The starting design is a 66-residue minibinder that lays its second and third helices against its target, a MoaD/ThiS family protein from Chloroflexota.

Target: MATVRIPSPLRRYTNGQSKVESSGASVNEIIESLEAQYPGVKARLCDDSGQIKRYVNVFVNDEEIRTLQGGDTPVGDKDEVSIIPAMAGGQS

Starting binder: SLRRRIRRLARKLERLVKDPEFRMMWRGVMRMYRRGELTERDALSGLRDVETMYREEAGLPPSEDQ

Modelled complex:
Amino acid sequence: MATVRIPSPLRRYTNGQSKVESSGASVNEIIESLEAQYPGVKARLCDDSGQIKRYVNVFVNDEEIRTLQGGDTPVGDKDEVSIIPAMAGGQS
Amino acid sequence: SLRRRIRRLARKLERLVKDPEFRMMWRGVMRMYRRGELTERDALSGLRDVETMYREEAGLPPSEDQ
């Protein structure tokens, strides 16, 4: 399973956890598995069509997925997926 | 229009949101919008998401439908 890093504003939706494990071979599958574990979290990440919101950035390791294959970007078992709201400022 | 709805929601958030982190978030959405980095639909959606997250964090009732 891949490790998913949850930013502070979203941790309410993952039971306060800053890191959770999720299964899936792509970013889209990782998000679906997150939703199965934490109902309601996908609504914070994706629009009604299932596309990742424009103001939410997703990284696989150090690379933003929009420079790769978007939601179809492959994810391996040792990869780290980071969710970073683009509107979130200076709290790193 | 979506632009008027965006302006109205931003004014609401200015009155409602007291937490600095959530203030930075909705102001960040407005900044992206003004820079042309978000469509009107995405900007409205982003502001509504910040309101939803803030209300849940603050223990406030959900926003009315609009």

From helix 2, the binder's M25, V29 and M32 cover target P9, Y55, A86 and M87, while L38, in the following loop, rests on target R54. From helix 3, D49 forms salt bridges with target R44 and K53 and hydrogen-bonds to target Y55, and the binder's M53, E56 and E57 gather around target R12 and Y13.

All structures here are predictions, and every binding outcome is inferred from them, not measured. Each mutant is made from and compared with the reference, the best binder so far, and its edits are kept only if it becomes the new reference.

Problem: What do M32L and E56Q do together?

Solution: Predicted binding is about the same. In helix 2, L32 loses methionine's packing against target Y55 and only grazes target A86. In helix 3, Q56 keeps the hydrogen bond to target Y13 and adds a backbone hydrogen bond with target R12. Loss and gain may cancel.

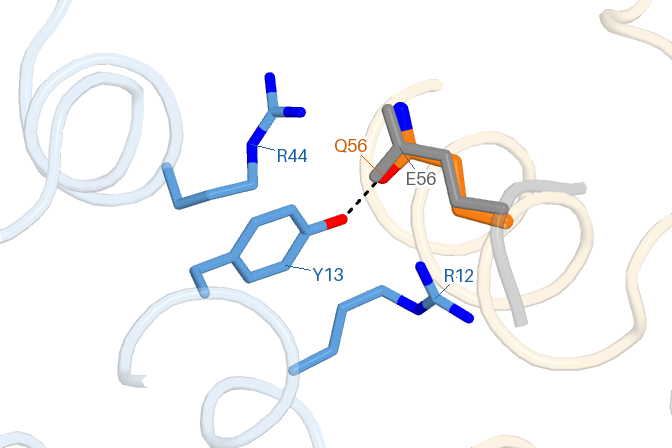
E56Q beside target R12, Y13 and R44, with the old side chain gray, the new one orange and target residues blue. These views use one predicted model apiece and draw its polar contacts as dashes; a bond that most other predictions lack is treated as absent in the text.

Problem: How does E21F fare?

Solution: This mutant is predicted to bind far worse. E21, in helix 2, only brushes target S8 and P9. A bulky ring may not fit there, but the mutant cannot be placed reliably, so its contacts are unknown.

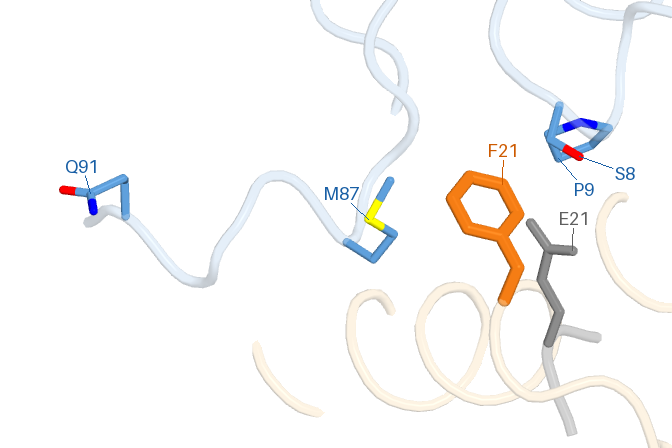
E21F with target S8, P9, M87 and Q91.

Problem: What follows from M32V with D49Q?

Solution: The pair is predicted to bind worse. Neutral Q49 hydrogen-bonds to target K53 and Y55 but cannot form aspartate's salt bridges, and V32 trades target A86 for R54. The binder shifts, taking its M25 and V29 off target M87. Lost charge pairing is a plausible cause, though either edit could contribute.

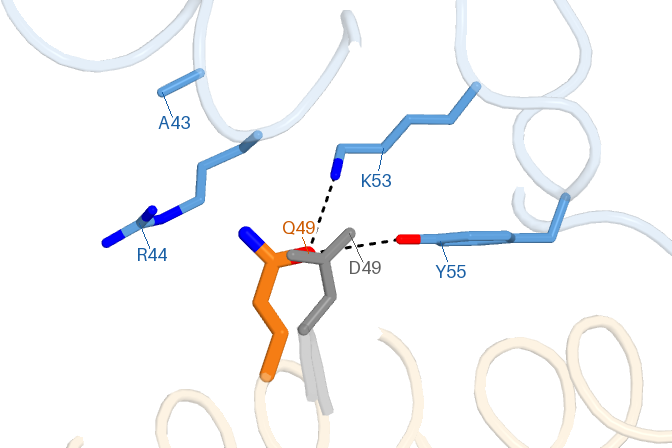
D49Q with target A43, R44, K53 and Y55.

Problem: What about L38V with D49E?

Solution: Predicted binding is far worse, and no dependable pose emerges. Glutamate keeps the charge but may be too long for aspartate's network with target R44, K53 and Y55, while the shorter valine in the loop may fall short of target R54.

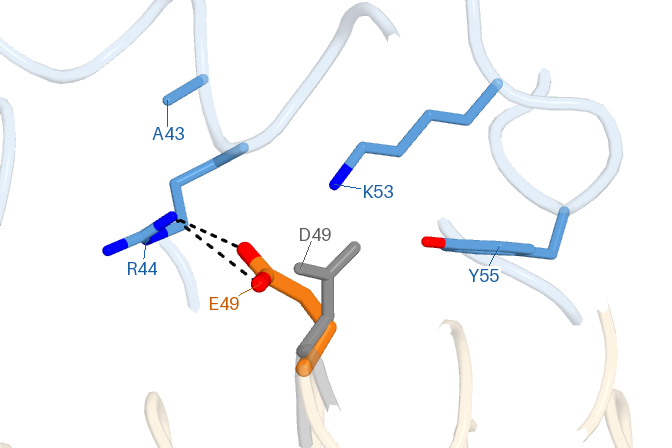
D49E with target A43, R44, K53 and Y55.

Problem: How do D42F and E56Q compare with the reference?

Solution: They are expected to make binding far worse. In helix 3, D42 lies against target R54 and E56 against target Y13, but the mutant's placement is uncertain. Since E56Q is tolerated alongside M32L, suspicion falls on the large ring at 42, although that edit is not tested alone.

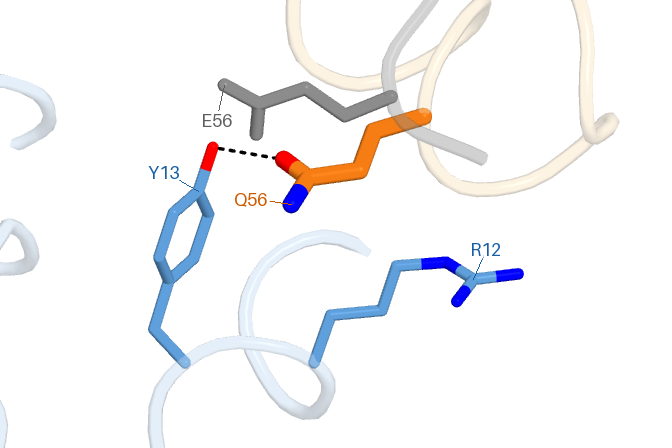
E56Q with target R12 and Y13.

Problem: What does W26A do?

Solution: The mutant is predicted to bind far better and becomes the reference. Neither tryptophan nor alanine at this helix 2 position holds a steady contact with the target, so direct contacts do not explain the gain. Removing the bulk may let the binder settle differently, and the pose does shift. Binder E21, R31 and L38 gain packing against target S8, A88 and Y55, respectively, while M25 leaves target P9 and M87, and V29 leaves target M87.

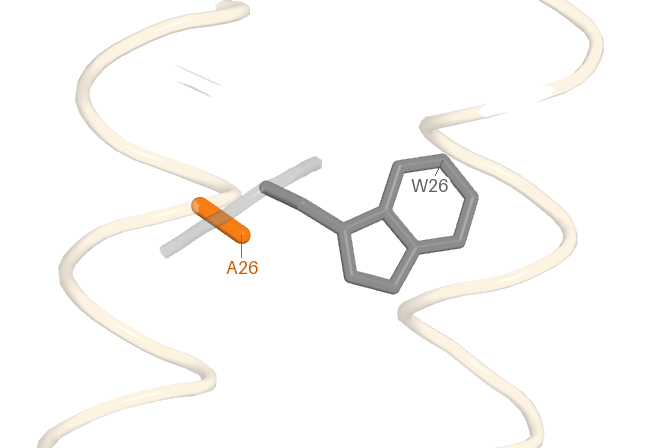
W26A, with no target residue near enough to draw.

Problem: With A26 in place, what comes of R35K and E57V?

Solution: Modelled binding is worse. R35, in helix 2, hydrogen-bonds to the backbone of target A88, whereas the shorter lysine finds no lasting partner. Position 57 only skims target R12 either way. Some contacts form elsewhere, but they may not make up for that bond and for M32's lost packing against target A86.

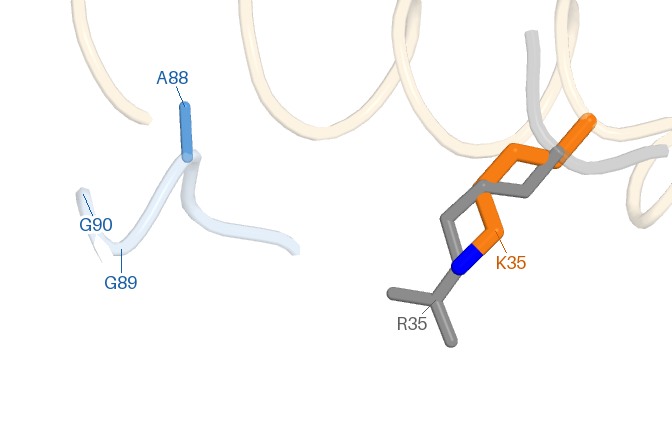
R35K with target A88, G89 and G90.

Problem: What is the effect of F22Y?

Solution: It is predicted to bind worse. Both rings pack from helix 2 against target P9, and tyrosine adds a hydrogen bond to that residue's backbone. The contacts do not account for the decline; perhaps taking the hydroxyl out of water costs more than the bond repays.

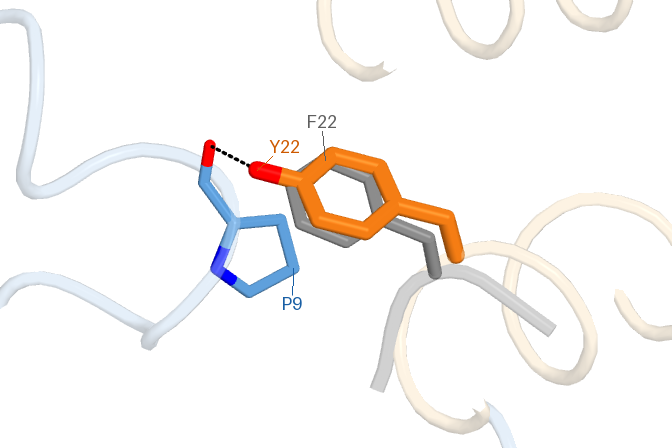
F22Y with target P9.

Problem: How does E56Q fare with E57D?

Solution: Predicted binding is essentially unchanged. Q56 reproduces glutamate's hydrogen bonds with target R12 and Y13, and D57, like E57, hardly reaches target R12. This suggests that position 56 can do its job without a charge.

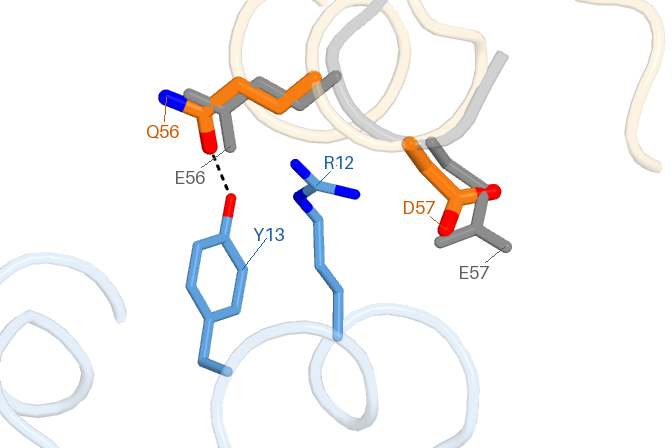
E56Q and E57D with target R12 and Y13.

Problem: What happens with M25F and D42G?

Solution: This mutant is predicted to bind better, so both edits join W26A in the reference. Where M25 packs only against target P85, F25 spans target P9, Y55, P85 and M87, a largely nonpolar patch suited to a broad ring. Neighbouring binder M24 gains packing against target M87 and a backbone-to-backbone hydrogen bond with target A88. G42 gives up aspartate's contact with target R54 and just brushes target Y55. The ring is a plausible source of the gain, but the two edits are not separated.

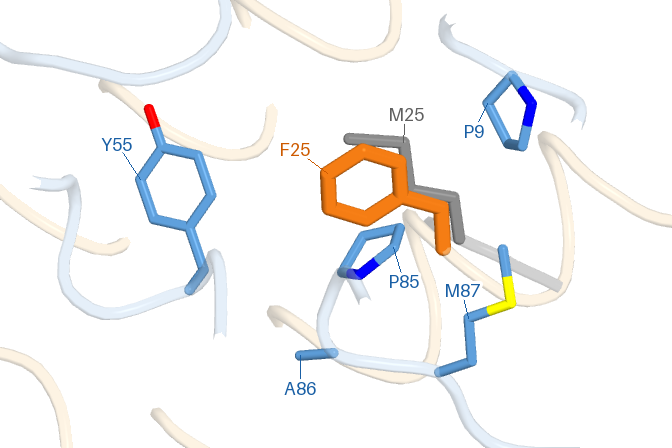
M25F with target P9, Y55, P85, A86 and M87.

Problem: Where do F25R and E56D lead?

Solution: Far worse binding is predicted, with no trustworthy pose. Arginine would bring a charge into the nonpolar patch that F25 covers, and aspartate may be too short for E56's hydrogen bonds with target R12 and Y13.

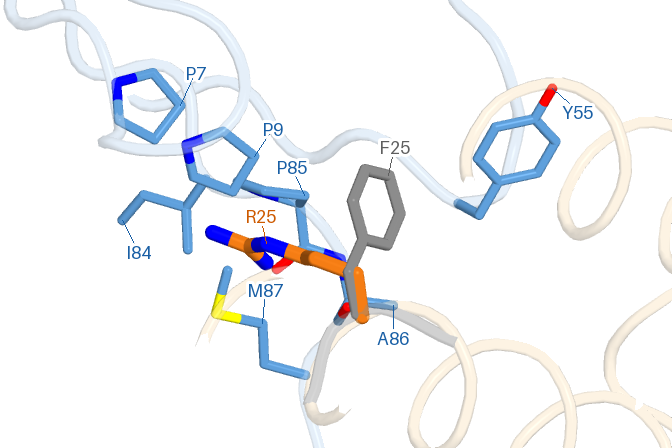
F25R, laid onto the earlier design's pose, with target P7, P9, Y55, I84, P85, A86 and M87.

Problem: What does M53I change?

Solution: The mutant is predicted to bind far worse. Isoleucine packs from helix 3 against target Y13 and R44, as methionine does, and binder E21 loses its packing against target P9. That hardly explains so large a drop. A flexible, unbranched chain may fit here in a way that a branched one cannot.

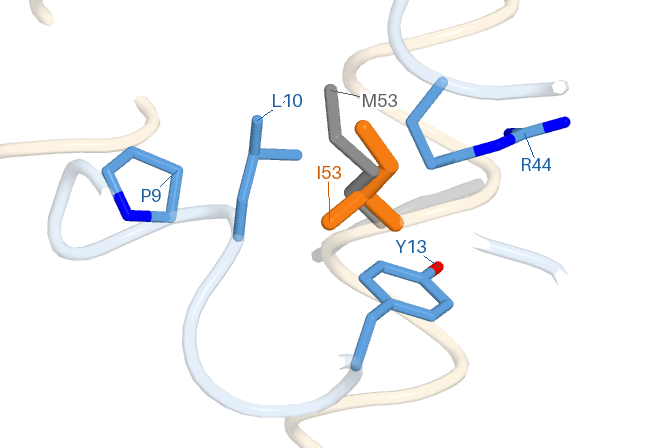
M53I with target P9, L10, Y13 and R44.

Problem: How does the binder respond to E21Y and D49I?

Solution: Its predicted binding is far worse, and it cannot be positioned with confidence. Isoleucine can form neither D49's salt bridges with target R44 and K53 nor its hydrogen bond to target Y55. Tyrosine may also crowd target S8 and P9, where E21 rests, echoing E21F.

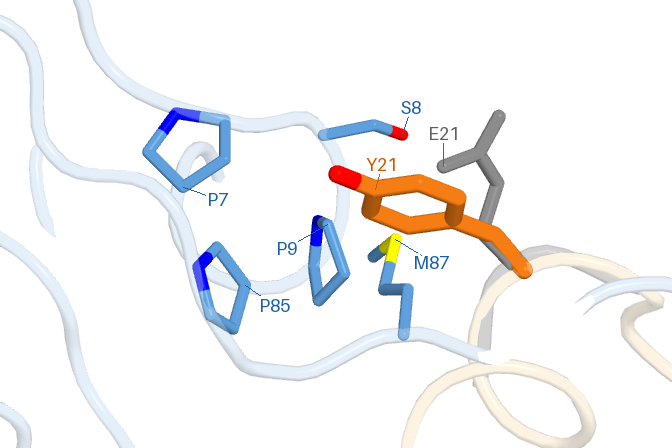
E21Y, laid onto the earlier design's pose, with target P7, S8, P9, P85 and M87.

Problem: What results from R27I with R31V?

Solution: The pair is expected to bind worse. In helix 2, I27 loses arginine's faint contact with target A88, G90 and Q91, while V31 still packs against target A88. Backbone hydrogen bonds vanish between M24 and target A88 and between E56 and target R12, so the branched side chains may subtly alter how the binder sits.

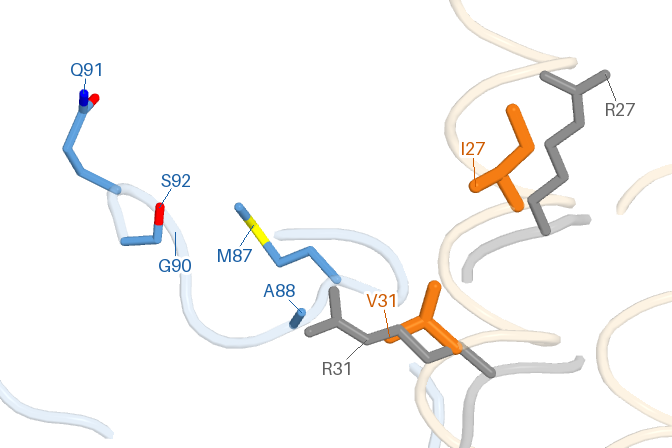
R31V and R27I with target M87, A88, G90, Q91 and S92.

Problem: What do F25I and E56M do?

Solution: Modelled binding becomes far worse. I25 touches target P9, P85 and A86 but lacks the ring's reach to target Y55 and M87. M56 lies against target R12 and Y13 without glutamate's hydrogen bonds. Binder M24 also loses its bond to target A88, and M53 moves from target Y13 to P9. Both helices appear to suffer.

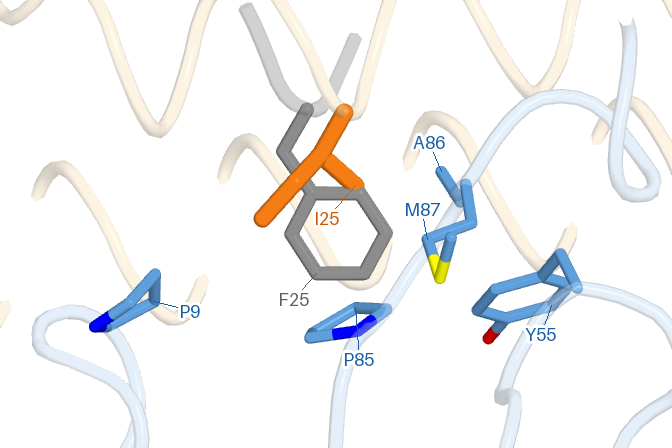
F25I with target P9, Y55, P85, A86 and M87.

Problem: How does M32V fare alone?

Solution: It is predicted to bind worse. Valine meets target R54 in place of target Y55 and A86, and binder D49 stops packing against target Y55. Methionine's reach probably helps, although leucine also loses packing and is tolerated alongside E56Q, so valine's smaller size or poorer fit in a helix may matter too.

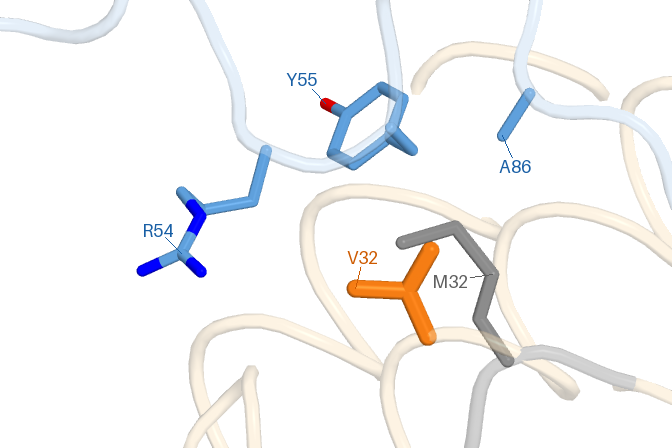
M32V with target R54, Y55 and A86.

Problem: What comes of E21G?

Solution: Worse binding is predicted. Glycine only grazes target S8, P9 and M87, where glutamate packs against the first two, and binder D49 loses its salt bridge with target R44. Glycine may also loosen helix 2. Taken with the aromatic mutants, this suggests that position 21 suits a side chain of moderate size.

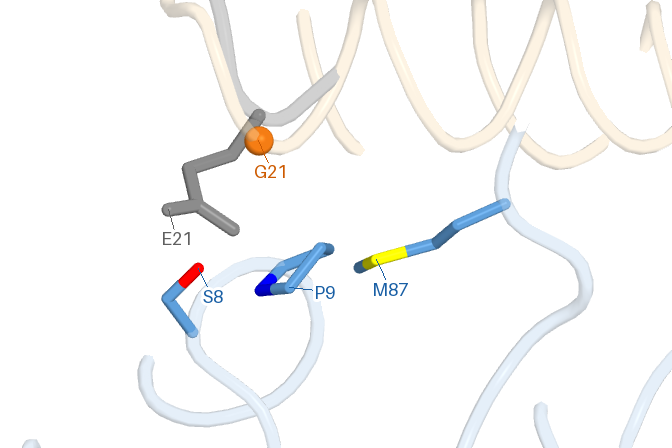
E21G with target S8, P9 and M87.

The best design overall carries M25F, W26A and D42G. It is predicted to bind far better than the start, and its interface is modelled with confidence.

Final binder: SLRRRIRRLARKLERLVKDPEFRMFARGVMRMYRRGELTERGALSGLRDVETMYREEAGLPPSEDQ

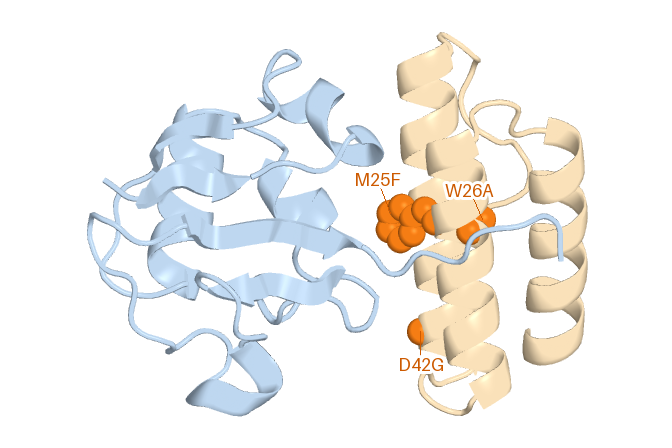
The whole final complex, with the target pale blue, the binder pale orange and side chains that differ from the start as orange spheres.

Against this target, the predictions favor a mostly nonpolar face on binder helix 2. They favor phenylalanine at 25 across target P9, Y55, P85 and M87, phenylalanine over tyrosine at 22 against target P9, and a long nonpolar chain at 32 by target Y55 and A86. Around these, binder E21 rests on target S8 and P9, M24 pairs its backbone with target A88, and the arginines at 27, 31 and 35 seem worth keeping. Alanine is strongly favored over tryptophan at 26, even without a steady target contact.

On binder helix 3, the predictions favor aspartate at 49 to link target R44, K53 and Y55, methionine at 53 against target Y13 and R44, and glutamate or glutamine at 56 to hydrogen-bond with target R12 and Y13. Single edits argue against phenylalanine or glycine at 21, valine at 32 and isoleucine at 53. Paired edits argue, less certainly, against replacing D49 or F25, placing a large ring at 42, or making 56 shorter or nonpolar.